Scientist: The target is an MRH domain-containing protein from Polysphondylium violaceum.

Target sequence: MFKLSVTLSFVSLFVLYIYAQTSPDTCFFNSGKNYFDLSTFTNRSFFLFLGGSGTFYFNVCGPNVQCTQQLGYEVSACENPLADVNSYIDLGVLSKGTFSLLNETGSTGVVLSTPSLQKCPQGSGNITSNIVLLCKAGAYPQALYAQVTNPCLYELFLIGNDACPQ

Starting minibinder: NDEPITEDEAIKVLKEEQVLQKEINDDYKKLKSGELTEEEFQARLTGRMSPEEYAEFMVKVKKGREYIQSYLEPRQ

Modelled complex:
Amino acid sequence: MFKLSVTLSFVSLFVLYIYAQTSPDTCFFNSGKNYFDLSTFTNRSFFLFLGGSGTFYFNVCGPNVQCTQQLGYEVSACENPLADVNSYIDLGVLSKGTFSLLNETGSTGVVLSTPSLQKCPQGSGNITSNIVLLCKAGAYPQALYAQVTNPCLYELFLIGNDACPQ
Amino acid sequence: NDEPITEDEAIKVLKEEQVLQKEINDDYKKLKSGELTEEEFQARLTGRMSPEEYAEFMVKVKKGREYIQSYLEPRQ
């Protein structure tokens, strides 16, 4: 909230709070004794392929450029499906992402869970993406694989040093 | 064959799978657009990897994914 001033109205404060959650400054996560600075994962154009499904484009703590250009609003993740190569499916609206620990101690990494505006094809609610950030000391951020075990939940696996707690 | 997969081997095989999946997906798009016939698509598919090679590769991929999945399960 460094963008706040004492003279801002409650409406202006609320608007600035929303925008602060979509910036790299919100790429920090504290949970118990664990501190994560995930800034080395942001401003990247990650992609993963899943046979029979399509191509996933995503970013951490920021919009994915390909997704945002194709969908016309800021998203962190999308799919270009094989079933319709001219379409893009919203897998996570940038501003709605939340962090959680991958395990109880935070030793194995972090999950960024982001709901989308895309309705789930089965059941209620909207499609959600989980970007799973696996801790590996000394590792450069890299994408490993994607998994879709039900059509409402997309799991995108990354690995890197800064998914390890400080 | 029977040795546990290491973390570096898991990462390597998952990255190799990504290369293969990209190539298959690209050809599938060409099949749907009519740029490839079914026969051409099948020849490219088997030309990359025989069915036996693919089965062996997928055993390694499964081990790699299981290694990564161990990060998701609590130990204590």

Colleague: All structures and binding effects here are computed, not measured.

Scientist: In the binder's third helix, I68 rests against the target's L134, Y145 and F157. What does I68E do?

Colleague: The predicted effect is strongly negative, and the variant has no reliable docked position. That hydrophobic patch probably cannot compensate for stripping water from a charged glutamate.

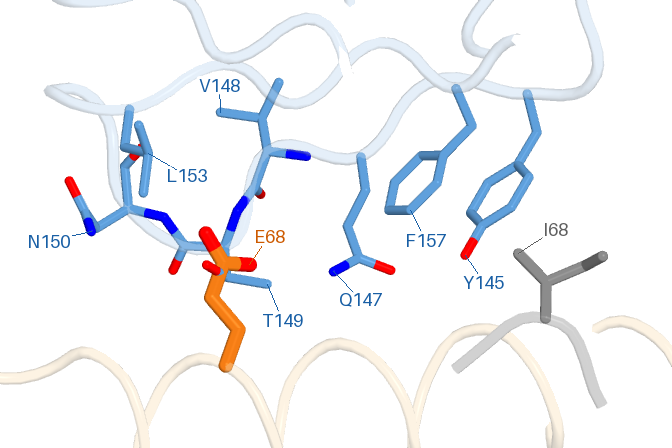
I68E laid onto the earlier design's pose near Y145, Q147 and F157, with the old side chain gray, the new one orange and target residues blue. These views use one predicted model apiece and draw its polar contacts as dashes; only those that persist from model to model count as bonds in the text.

Scientist: L14, in the binder's first helix, also touches the target's Y145. How about L14Y?

Colleague: It has a large negative effect in the prediction, and the binding arrangement becomes uncertain. Tyrosine's rigid ring may not fit where leucine does.

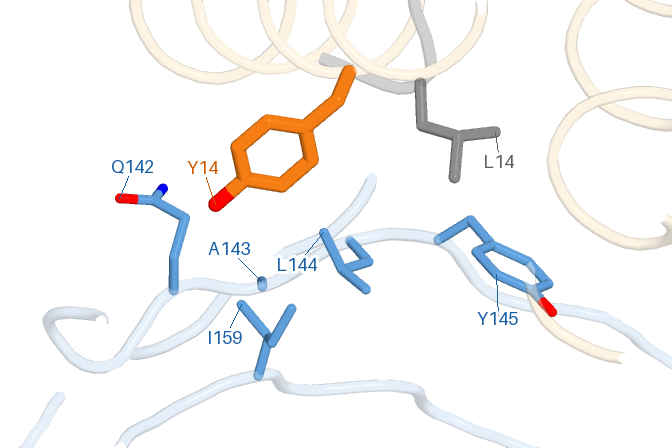
L14Y beside the target's L144 and Y145.

Scientist: Further along that helix, N25 leans on the target's L82. What happens with N25G?

Colleague: The predicted effect is plainly negative. Glycine only grazes L82, and the binder's K32 loses its hydrogen bonds to the target backbone at L82 and A83. Removing the side chain probably loosens this stretch, and glycine also tends to destabilize helices.

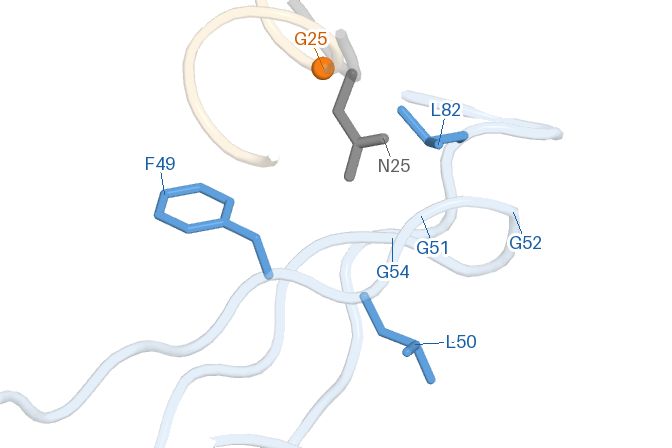
N25G near the target's G51, G52 and L82.

Scientist: The starting design is still the incumbent, then. And Q21N, where the binder's glutamine lies against the target's F49 and L50?

Colleague: Here the predicted effect is clearly positive, so this variant becomes the incumbent. N21 hydrogen-bonds to the backbone of F49 and sits against F49 and G51, while the binder's N25 gains a hydrogen bond to the backbone of the target's G52. The shorter amide seems to let the helix settle against this strand and loop.

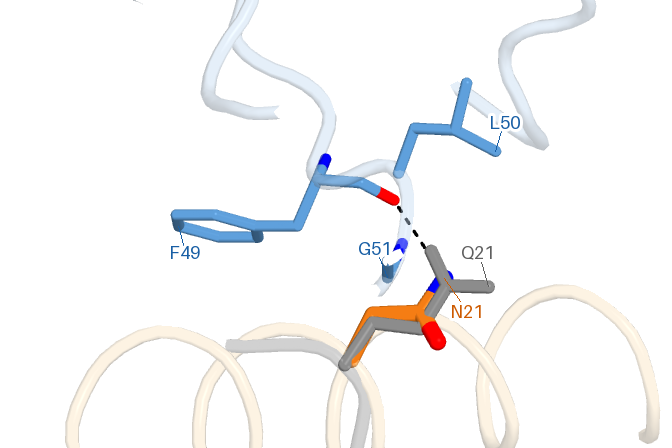
Q21N with the target's F49, L50 and G51.

Scientist: What about K60R? That lysine in the binder's third helix makes no lasting contact with the target.

Colleague: The predicted effect is neutral, and the incumbent stays. Arginine makes no lasting contact either, and the charge is unchanged.

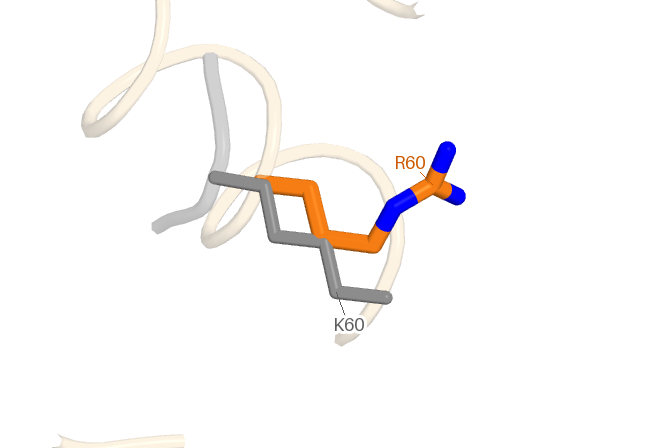
K60R, with no target residue near enough to draw.

Scientist: Take K12E, N25Y and I68L together. K12 has no steady partner, N25 now bonds to the target backbone at L50 and G52 and touches L82, and I68 covers L134, Y145 and F157.

Colleague: Their predicted effect is strongly negative. E12 also has no partner. Y25 lies against the target's F49, T55 and L82 and hydrogen-bonds to N80, but the backbone bonds are gone. L68 keeps only Y145. The binder's Q69 gains a bond to the target's Q147, while its N21 loses G51 and its K29 loses L82 and V85. The new contacts apparently cannot replace the old fit, though no single swap can be blamed.

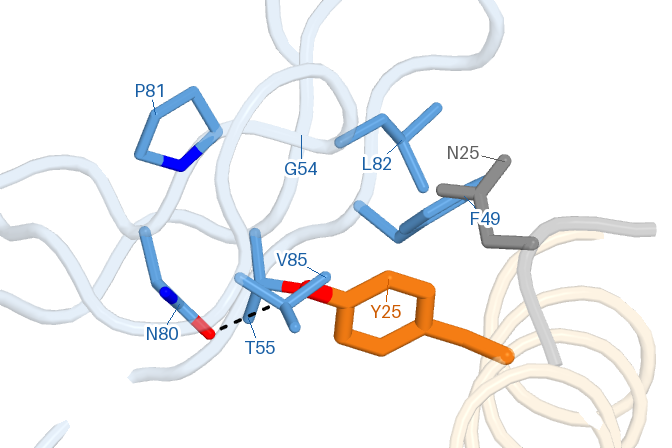
N25Y among the target's F49, T55, N80 and L82.

Scientist: How do K15Q, N21I and I68D fare together? K15 hydrogen-bonds to the target's Q142, N21 holds F49 and G51, and I68 sits on its hydrophobic patch.

Colleague: The prediction shows a large negative effect, with no dependable placement of the binder. Aspartate at 68 may repeat glutamate's problem, and isoleucine at 21 has no side-chain hydrogen bond to offer, but their contributions cannot be separated.

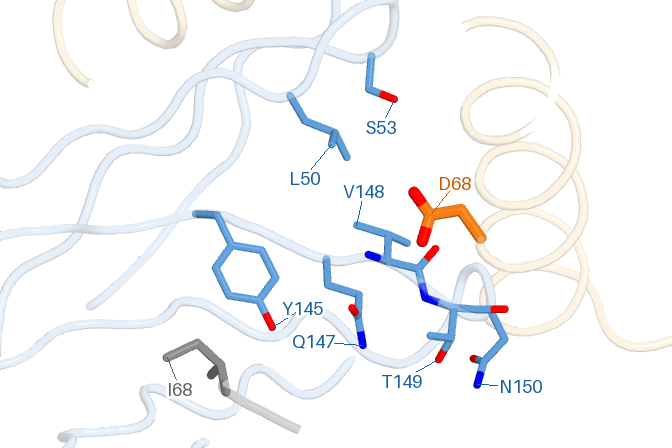
I68D laid onto the earlier design's pose, near the target's Y145 and Q147.

Scientist: N25S swaps the asparagine that meets the target's L50, G52 and L82 for a smaller polar residue. What follows?

Colleague: A sharply negative predicted effect. Serine touches the target's F49 and hydrogen-bonds to T55 instead. The binder's K15 gains packing against Q142, but N21 loses its F49 backbone bond and G51 contact, and K29 loses L82. Asparagine's length and amide probably help position its neighbors too.

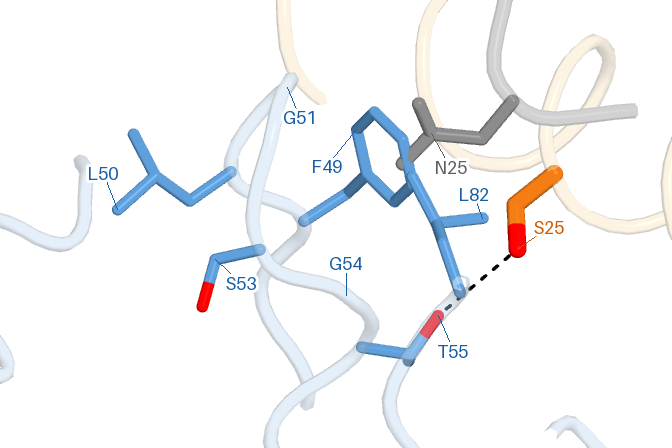
N25S near the target's F49, T55 and L82.

Scientist: And N21P, replacing the binder residue that bonds to the target's F49 backbone and touches G51?

Colleague: The predicted effect is heavily negative, and no convincing complex emerges. Proline lacks the side-chain amide and probably distorts the helix as well.

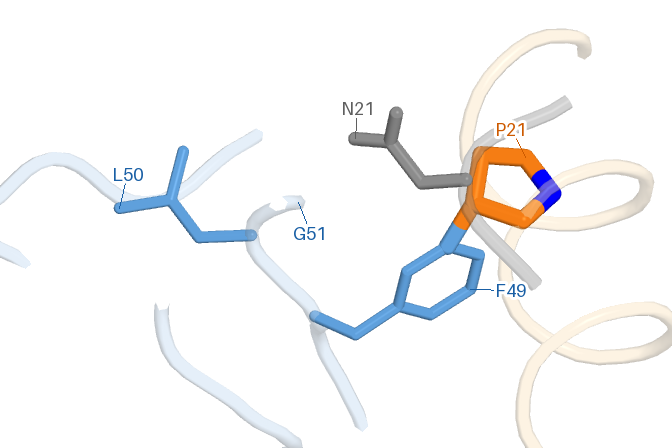
N21P beside the target's F49, L50 and G51.

Scientist: K29, in the binder's first helix, lies across the target's L82 and V85. What does K29R change?

Colleague: Very little: the predicted effect is neutral, so it is not carried forward. Arginine keeps both contacts and adds a hydrogen bond to the target's T55 without evident benefit. Either long side chain seems able to cover these hydrophobic residues.

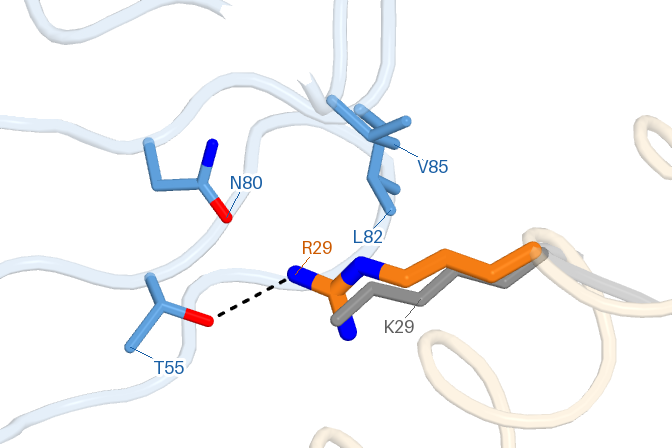
K29R with the target's T55, L82 and V85.

Scientist: Consider Q18Y, N21H and N25W. Q18 touches the target's L48 and bonds to the F49 backbone, while N21 and N25 bond to the backbone at F49, L50 and G52.

Colleague: Together they have a strongly negative predicted effect, and the docking is unresolved. Rings in place of this row of amides may crowd the target backbone, though no swap is isolated.

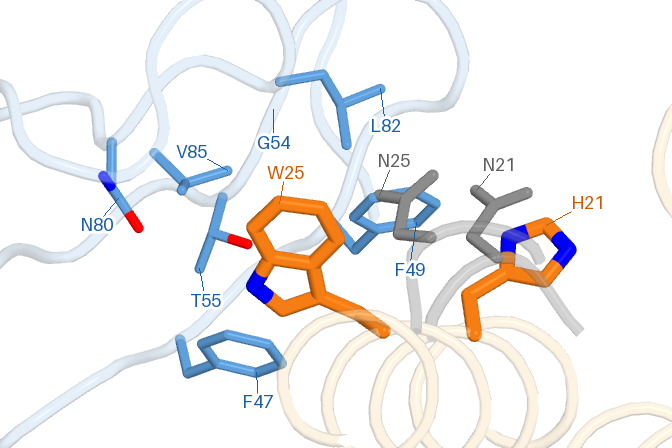
N25W and N21H near the target's F49, T55 and L82.

Scientist: Back at the binder's L14, against the target's Y145, what about L14W?

Colleague: The predicted effect is negative by a wide margin, with no trustworthy bound arrangement. Alongside the tyrosine result, this suggests there is too little room for a large ring.

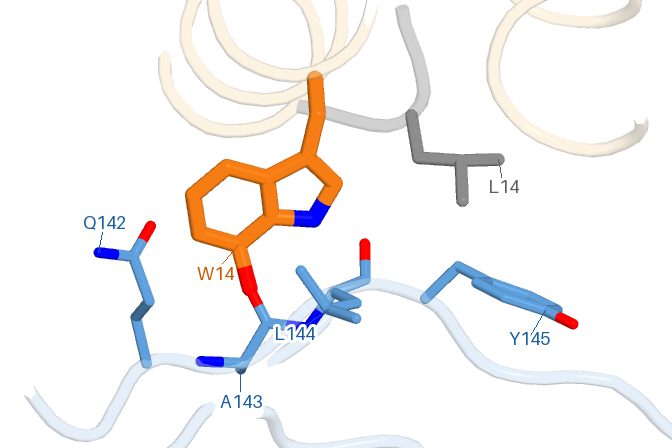
L14W beside the target's Q142, L144 and Y145.

Scientist: Q18E keeps the shape of the binder's glutamine, which touches the target's L48 and bonds to the F49 backbone. How does it do?

Colleague: Its predicted effect is strongly negative. Glutamate packs against L48 and F49, but the backbone bond disappears, as do the bonds from the binder's K32 to L82 and A83. Glutamine can donate a hydrogen bond and charged glutamate cannot, which may explain the loss, along with the cost of charge beside hydrophobic residues.

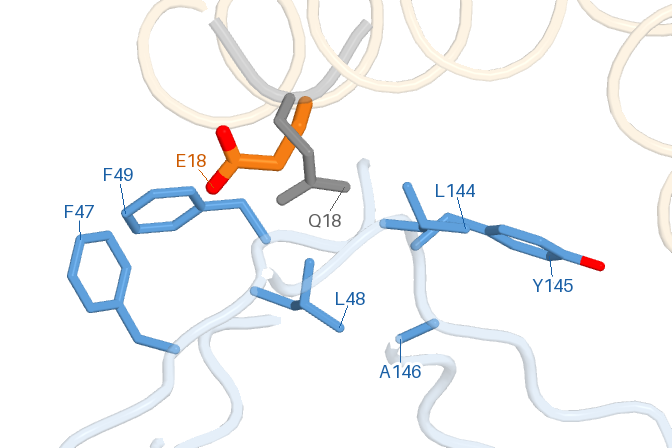
Q18E beside the target's L48 and F49.

Scientist: What of L14E, Q18N and Y71E? L14 meets the target's Y145, Q18 meets L48 and F49, and Y71, in the third helix, rests on T108 and L134.

Colleague: For the set, the predicted effect is severely negative, and where the binder sits is unclear. Charges replace hydrophobic packing, and the shorter amide may not reach the backbone. Any of these could contribute.

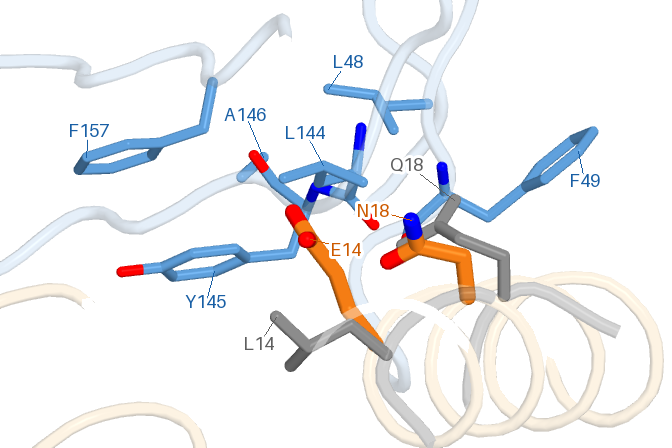
Q18N and L14E laid onto the earlier design's pose, near the target's L48, F49 and Y145.

Scientist: And D8E, K29R and L72R? D8, early in the first helix, forms a salt bridge with the target's K136. K29 covers L82 and V85, and L72, in the third helix, touches L102 and F157.

Colleague: The predicted effect is strongly positive, and all three swaps join N21 in the new incumbent. E8 keeps the salt bridge, and R29 keeps the packing. R72 gives up F157 but retains L102 and forms a salt bridge with the target's E155. Arginine seems suited to that spot, with a hydrocarbon stem for the leucine and a charged tip for the acid. It is a plausible source of the gain, since K29R alone is neutral, but it is never tested by itself.

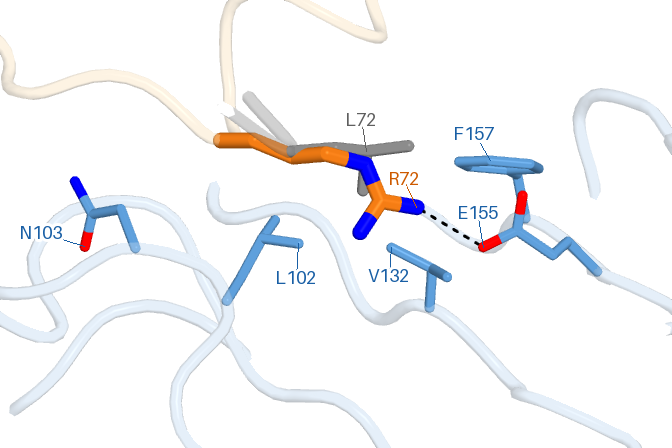
L72R with the target's L102, E155 and F157.

Scientist: The binder's E7 also forms a salt bridge with the target's K136. What does E7I do?

Colleague: The predicted effect is essentially nil, so E7 stays. Isoleucine packs against K136 and the target's I159, which perhaps offsets the lost charge pair.

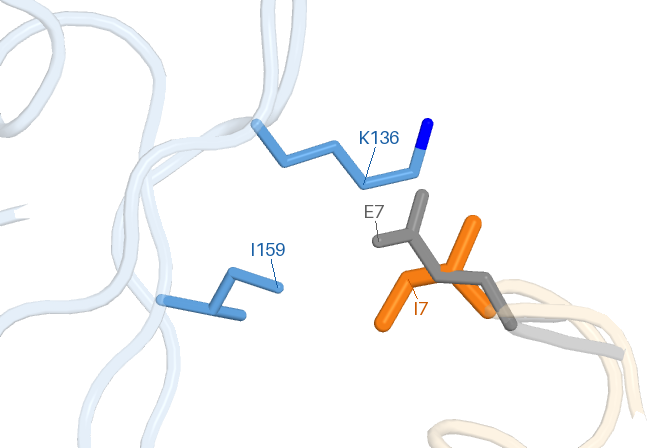
E7I next to the target's K136 and I159.

Scientist: Which design comes out best overall?

Colleague: The one carrying D8E, Q21N, K29R and L72R. It is predicted to bind far better than the starting design, with a confidently modelled interface.

Final sequence: NDEPITEEEAIKVLKEEQVLNKEINDDYRKLKSGELTEEEFQARLTGRMSPEEYAEFMVKVKKGREYIQSYREPRQ

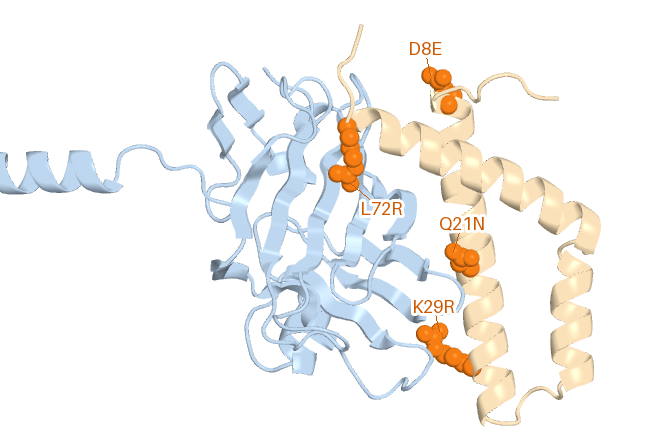
The final complex, with the target pale blue, the binder pale orange and side chains that differ from the start as orange spheres.

Scientist: So what does this target want from a binder?

Colleague: The predictions favor a row of neutral amides, Q18, N21 and N25, hydrogen-bonding to the target backbone at F49, L50 and G52. Length matters, with asparagine preferred over glutamine at 21. They also favor aliphatic side chains at binder positions 14 and 68: leucine against the target's Y145, and isoleucine across L134, Y145 and F157.

Around that core, the best model has acids at binder positions 7 and 8 facing the target's K136, I11 against L144 and I159, Y71 on L134, and R72 reaching E155. Position 7 also accepts isoleucine, and 29 takes lysine or arginine.

The predictions argue against large rings at binder position 14, acids at 18 or 68, proline at 21, and shrinking 25 to glycine or serine.